Fitting a nanobody to the surface of RelE

The bacterial mRNA interferase RelE poses a mixed chemical problem. At this site, the edge of a strand offers backbone hydrogen bonds, while the helices beside it place hydrophobic side chains among charged ones. A binder has to cover the oily parts without stripping water from charges that it cannot pair.

The target sequence is: MRYEVEFLETALKEWKALDANTREHFRKKLKERCENPRVPSAKLHGAKDRYKIKLRSAGYRLVYEVEDGRLVVLVIAIGRRDRLEVYAKAARR

The starting nanobody is: QVQLQESGGGLVQAGGSLRLSCAASGFTISNYVTGWYRQAPGKEREFVAAILDDFIFFYADSVKGRFTISRDNAKNTVYLQMNSLKPEDTAVYYCAAADLDNPVRPDYWGQGTQVTVSS

Computed backbone of the complex, before any changes:
Amino acid sequence: MRYEVEFLETALKEWKALDANTREHFRKKLKERCENPRVPSAKLHGAKDRYKIKLRSAGYRLVYEVEDGRLVVLVIAIGRRDRLEVYAKAARR
Amino acid sequence: QVQLQESGGGLVQAGGSLRLSCAASGFTISNYVTGWYRQAPGKEREFVAAILDDFIFFYADSVKGRFTISRDNAKNTVYLQMNSLKPEDTAVYYCAAADLDNPVRPDYWGQGTQVTVSS
């Protein structure tokens, strides 16, 4: 059963600020995660059902939450890993 | 020539529903980020909803859970199902399409359709 992707409004703003190549790479990764959204090696610690996507060369991270009731991969935050900023933002959302 | 044509606006009571349609001609909507913006009197135009790649959906927080965007690629048409309407939803609704490479500003806009929600 295939999941759909939705964005928090704050995550949409971060998405729009990416360059086109970075958005394309995330689109491809999100499509893969929609087929199987729970990837054990990508799971974030904590109470929520949250996972990360890493881009190999760009140093960007995307955090999403799996919502089974709606069959949604909800994008929580996008940011650079090198400052741990994305994880701090996601924790407040 | 590229055109976006909205339809389905009108007057509805609070709590009611409307379905907007936007038929595109002169381009293929599945190659674009397509969606809806709205503008209330005295306010700036604001984002409502958009769809990308038939599986990525964007919603403004003010409409999430009440509005559903969809599209029919065979009819080259995008829809906005609006449920649980509130007086605050009163606005001119615009269909828009943005290139995948530059989704910050839509390349194409419709003429708009008025939605009025009475209390």

Residues are numbered sequentially along each chain, not by an antibody scheme. All structures and binding outcomes here are computed, and none has been measured.

In the starting model, the binder's CDR2 loop runs along the target's strand from E4 to F7, and its CDR3 loop lies near target R23. Each trial makes one or two substitutions in the incumbent, the best binder so far.

Trial 1. Is complex formation with RelE favoured or disfavoured by L52Q in CDR2?

Prediction: Favoured, and the variant becomes the incumbent. Leucine rests against target R27, whereas glutamine only grazes R27 and W15. A polar amide may suit the neighbourhood of an arginine better than a hydrocarbon does, but no new bond accounts for the gain.

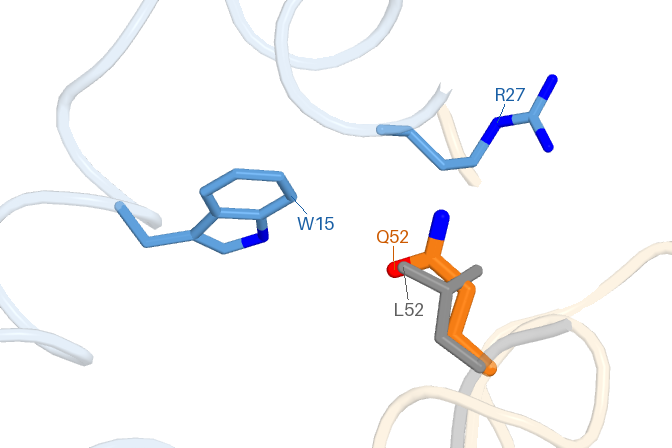
L52Q is shown near target W15 and R27, with the old side chain gray, the new one orange and target residues blue. Dashes in these pictures mark polar contacts in a single prediction; the text counts only contacts that most of the models share.

Trial 2. True or false: would a variant with Q52W in CDR2 and L100D in CDR3 outperform the incumbent?

Prediction: False, it would do far worse. Binder Q52 lightly touches target W15 and R27, as binder L100 does target R23. The variant cannot be placed reliably on the target, so its contacts are unknown. The bulky indole, the new charge or both could be responsible.

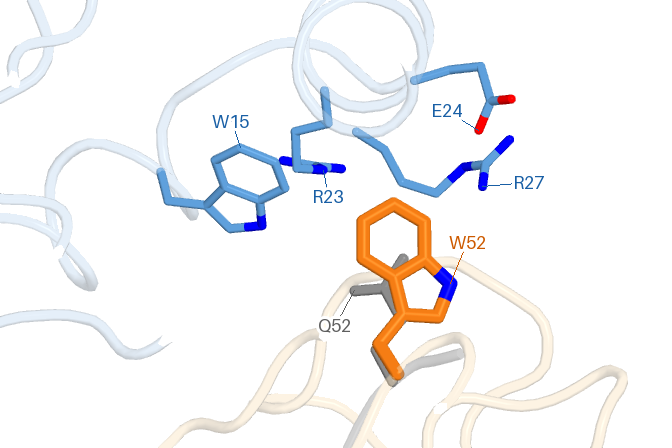
Q52W is shown with target W15, R23, E24 and R27.

Trial 3. What is the impact of P103D in CDR3 on binding strength?

Prediction: Binding strength decreases. Proline lies against target R23, while aspartate finds no lasting partner, and the backbone hydrogen bond from binder D101 to R23 also disappears. An acid might seem a natural match for arginine, but the proline ring probably supplies both a contact surface and a useful loop shape.

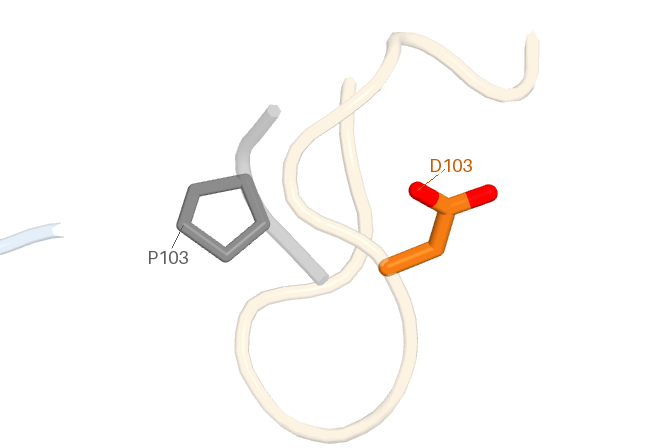
P103D is shown with the old binder laid onto the new pose and no target residue close enough to draw.

Trial 4. Is the effect of D53E in CDR2 and V104E in CDR3 on affinity positive, negative or null?

Prediction: Negative. Binder E53 keeps the salt bridge that aspartate makes with target R27 and adds packing there. Binder E104, like valine, sits against target K16, without forming a salt bridge. These contacts do not explain the loss, and neither substitution can be singled out.

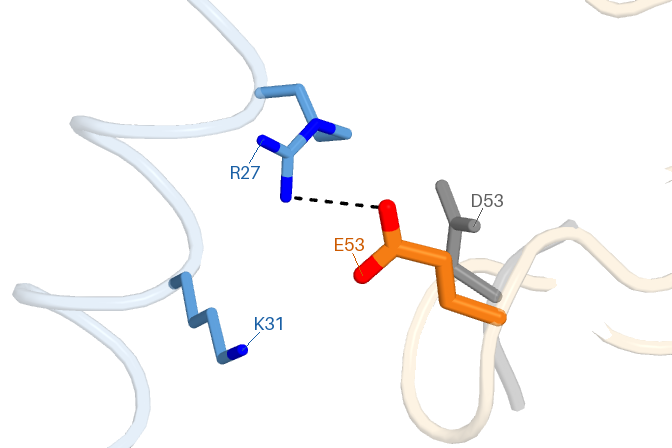
D53E is shown beside target R27 and K31.

Trial 5. Does F58M in CDR2 favour or disfavour complex formation?

Prediction: It strongly favours it, and M58 joins Q52 in the incumbent. Phenylalanine contacts target F7, L12 and W15, whereas methionine keeps F7 and L12. A backbone hydrogen bond from binder framework residue D61 to target E9 is also lost. Since the gain comes despite these losses, a flexible chain may fit this hydrophobic patch with less strain than a rigid ring.

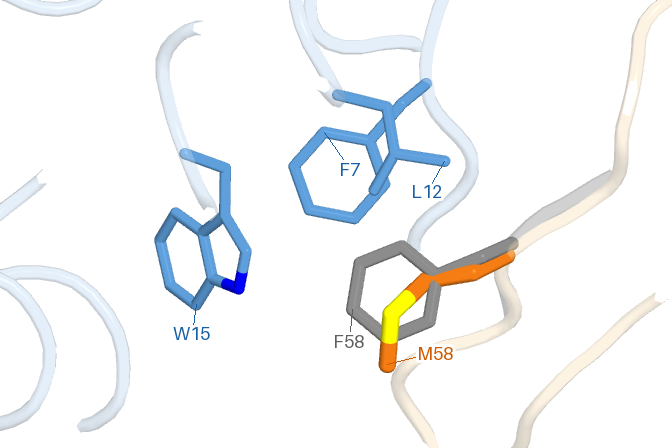
F58M is shown with target F7, L12 and W15.

Trial 6. True or false: would F55R in CDR2 give a better binder than the incumbent?

Prediction: False, it would give a far worse one. Phenylalanine nestles among target V5, R27, L30, K31 and C34. Arginine keeps the backbone hydrogen bond to V5 but lies against target R2, E4 and C34, forming a salt bridge with E35. Binder Q52 and D53 also gain some packing. Apparently none of this repays leaving the pocket and bringing a positive charge close to target R2.

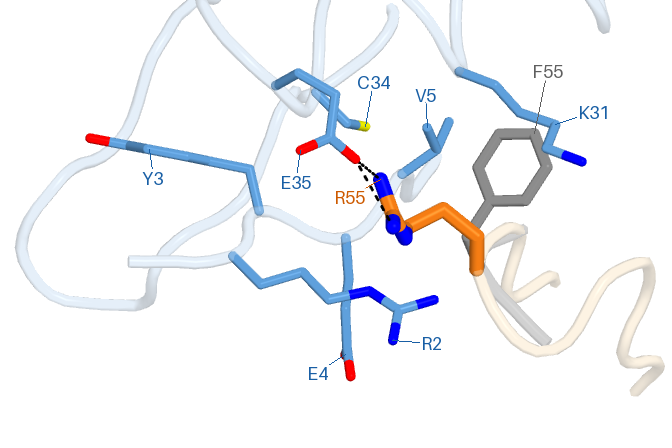
F55R is shown among target R2, E4, V5, K31, C34 and E35.

Trial 7. What do F57V in CDR2 and D101K in CDR3 together do to binding strength?

Prediction: Binding strength falls sharply. Valine preserves the backbone hydrogen bond to target V5 but contacts E6 in place of E4. Binder D101 rests on target A20 in the incumbent, while lysine only skims A20 and R23. Poorer packing at either position could contribute.

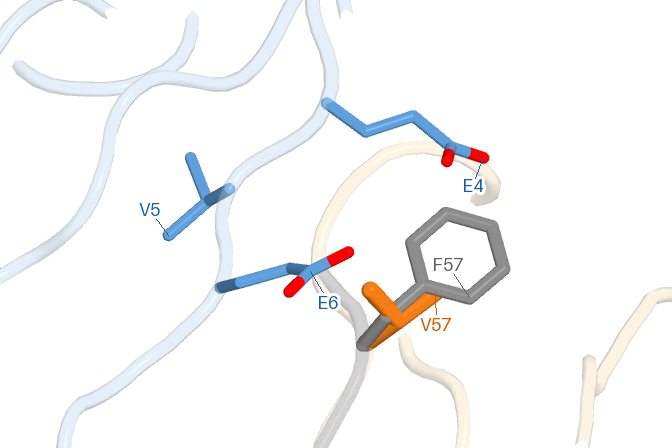
F57V is shown along target E4, V5 and E6.

Trial 8. Is the effect of M58F in CDR2 and V104N in CDR3 on affinity positive, negative or null?

Prediction: Negative. Phenylalanine regains target W15 alongside F7 and L12, and asparagine keeps valine's contact with target K16 while adding a hydrogen bond to its backbone. Extra contacts need not make a better design. Trial 5 points to the loss of methionine as the likely cost, leaving the effect of V104N uncertain.

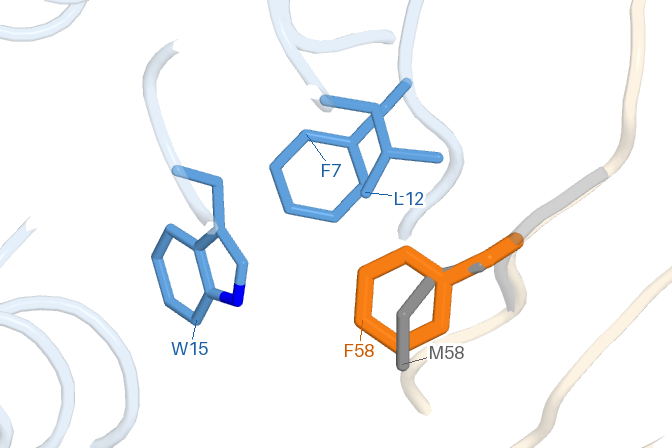
M58F is shown next to target F7, L12 and W15.

Trial 9. Is complex formation favoured or disfavoured by P103D now that the binder carries M58?

Prediction: Disfavoured. Aspartate replaces proline's packing against target R23 with glancing contacts to K16 and R23, although binder V104 now leans on that arginine. The agreement with trial 3 suggests that proline is preferred with either residue at position 58.

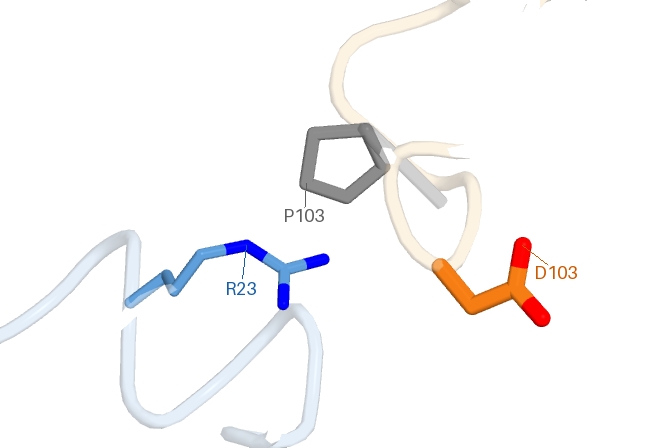
P103D is shown near target R23, with the old binder laid onto the new pose.

Trial 10. True or false: would the CDR2 variant F57H outperform the incumbent?

Prediction: False, it would underperform. Histidine retains phenylalanine's contact with target E4 and the backbone bond to V5, and adds a hydrogen bond to E4. However, binder F55 loses touch with target C34. The new bond must compete with water and may be worth less than the packing that is disturbed.

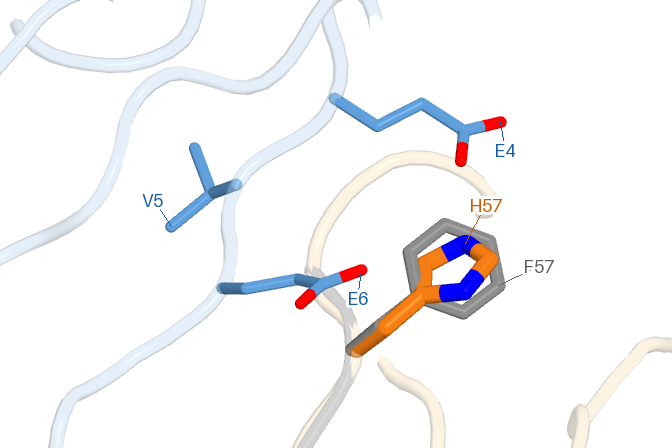
F57H is shown with target E4, V5 and E6.

Trial 11. How does F55E in CDR2 affect binding strength?

Prediction: Binding strength decreases greatly. No dependable arrangement of the complex emerges, so glutamate's contacts cannot be described. Phenylalanine's pocket includes target V5, L30 and C34, where burying a carboxylate would probably be costly even with R27 and K31 nearby. Both signs of charge now fare badly at this position.

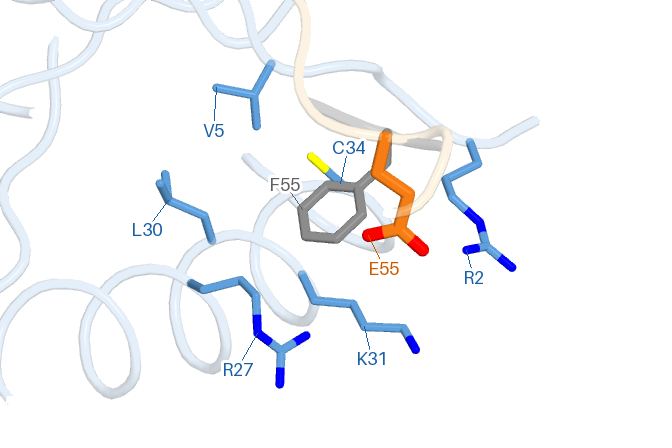
The F55E variant is laid onto the earlier design's pose, with target R2, V5, R27, L30, K31 and C34.

Trial 12. Is the effect of F55P and F57I, both in CDR2, on affinity positive, negative or null?

Prediction: Strongly negative. Both positions keep their backbone bonds to target V5, and isoleucine still meets E4. Proline reaches target V5, K31 and C34 but loses R27 and L30, while binder M58 parts from target F7. Binder Q52 gains a hydrogen bond to target W15, and binder D53 settles against target R27 but nears the like charge of E24. An underfilled pocket is plausible, though the two substitutions are not separated.

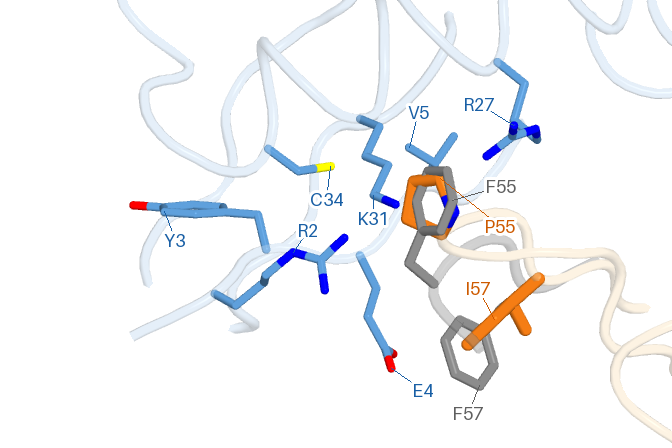
F55P and F57I are shown with target residues including E4, V5, R27, K31 and C34.

Trial 13. Is complex formation favoured or disfavoured by I56V in CDR2?

Prediction: Strongly disfavoured. Valine is only one carbon smaller and still touches target V5 and F7, but neighbouring binder F55 loses target L30 and C34. Isoleucine may therefore help to seat that ring, which would explain why a conservative substitution costs so much.

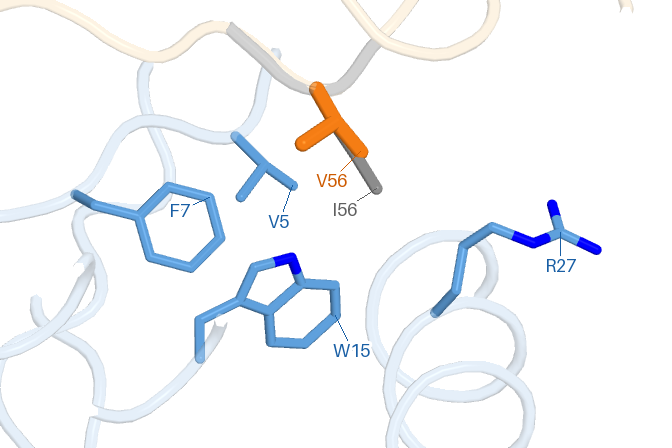
I56V is shown with target V5, F7, W15 and R27.

Trial 14. True or false: would F57H in CDR2 combined with D101P in CDR3 beat the incumbent?

Prediction: False, it would fall far short. Histidine keeps the contact with target E4 and the backbone bond to V5, and proline rests on target A20 as aspartate does. These contacts leave the drop unexplained. Because F57H alone costs less, proline probably adds a penalty, perhaps by restricting the loop.

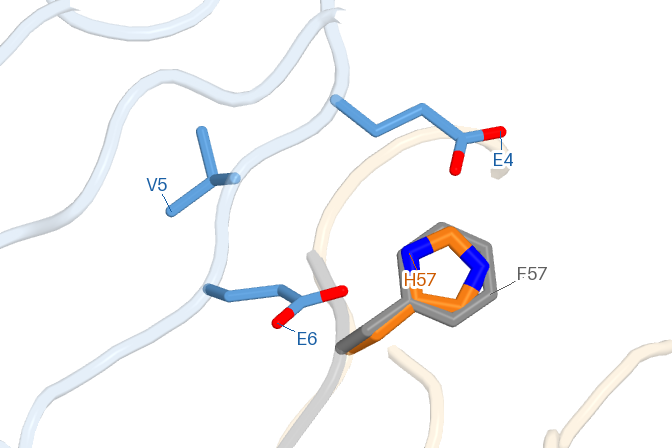
F57H is shown beside target E4, V5 and E6.

Trial 15. What is the impact of D53N in CDR2 on binding strength?

Prediction: Binding strength decreases. Asparagine still lies against target R27 but cannot form aspartate's salt bridge. The two side chains are nearly the same size, so the missing charge is the likeliest cause.

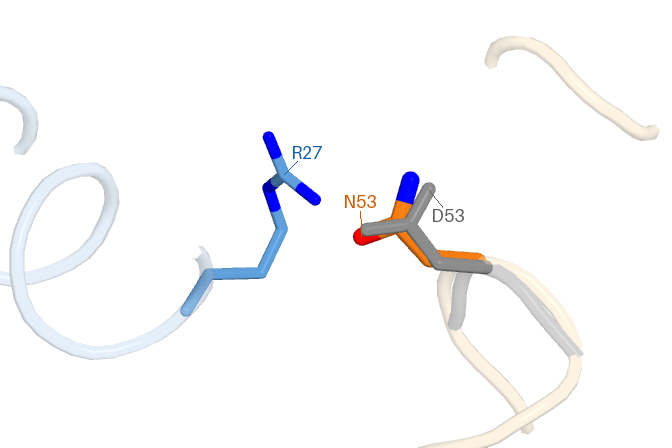
D53N is shown with target R27.

Trial 16. Is the effect of L100P and D101R, both in CDR3, on affinity positive, negative or null?

Prediction: Positive, and both substitutions enter the incumbent. Proline, like leucine, only brushes target R23. Arginine keeps the contact with target A20 and adds a hydrogen bond to N21. Its longer reach may help, as may a loop stiffened by proline, but the credit belongs to the pair.

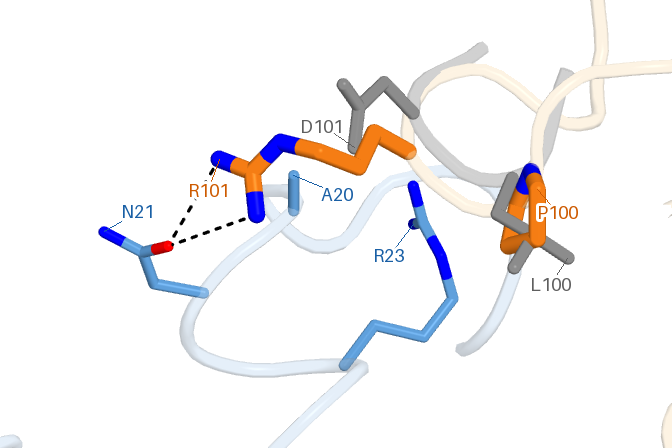
L100P and D101R are shown with target A20, N21 and R23.

Trial 17. Does D53Q in CDR2 favour or disfavour complex formation?

Prediction: It disfavours it. Glutamine touches target R27 and hydrogen bonds to it, but the salt bridge is gone, and binder R101 loses its hold on target A20 and N21. As with asparagine, a neutral amide seems a poor replacement for the charge.

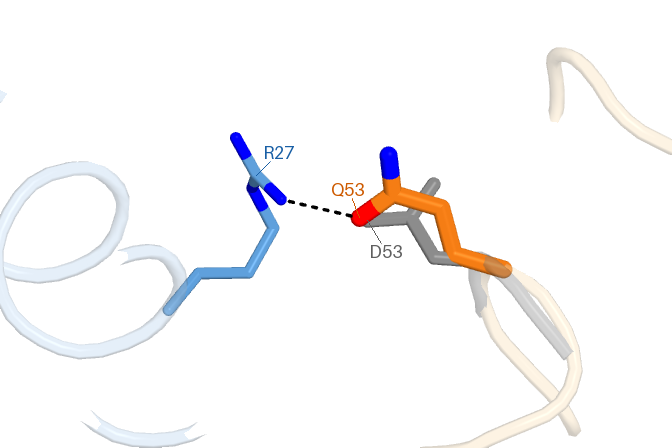
D53Q is shown beside target R27.

The best design overall is the incumbent from trial 16, which carries L52Q, F58M, L100P and D101R. It is predicted to bind far better than the start, and its interface is modelled with confidence.

Its sequence is: QVQLQESGGGLVQAGGSLRLSCAASGFTISNYVTGWYRQAPGKEREFVAAIQDDFIFMYADSVKGRFTISRDNAKNTVYLQMNSLKPEDTAVYYCAAADPRNPVRPDYWGQGTQVTVSS

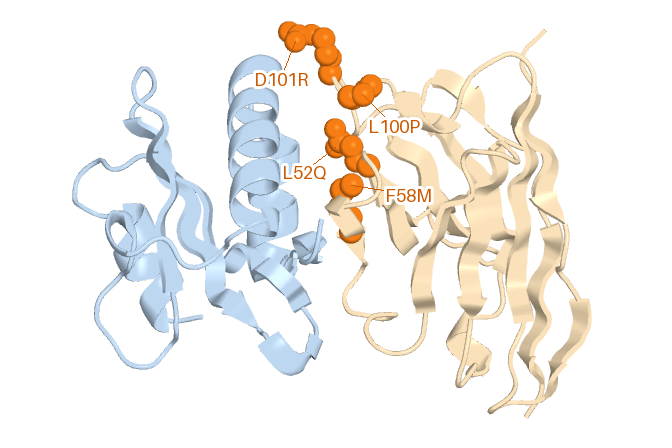
The whole final complex is shown with the target pale blue, the binder pale orange and the side chains that differ from the start as orange spheres.

The predictions favour a binder whose CDR2 pairs with the backbone of target V5 and covers the hydrophobic surface beside it. That means phenylalanine at 55 for the pocket by target L30 and C34, isoleucine at 56 to support it, phenylalanine at 57 over target E4, and flexible methionine at 58 against target F7 and L12. Around this core they favour polar glutamine at 52 and aspartate at 53 to pair with target R27. In CDR3 they favour P100 together with R101 near target A20 and N21, and P103 against target R23. Binder V104 stays against target K16, although its replacements appear only in double substitutions.

The changes to avoid, by the same predictions, are a charge at binder position 55, a shorter side chain at 56, histidine at 57, a return to phenylalanine at 58, a neutral amide at 53 and aspartate at 103. On this surface, an added polar bond is not expected to make up for disturbed hydrophobic packing.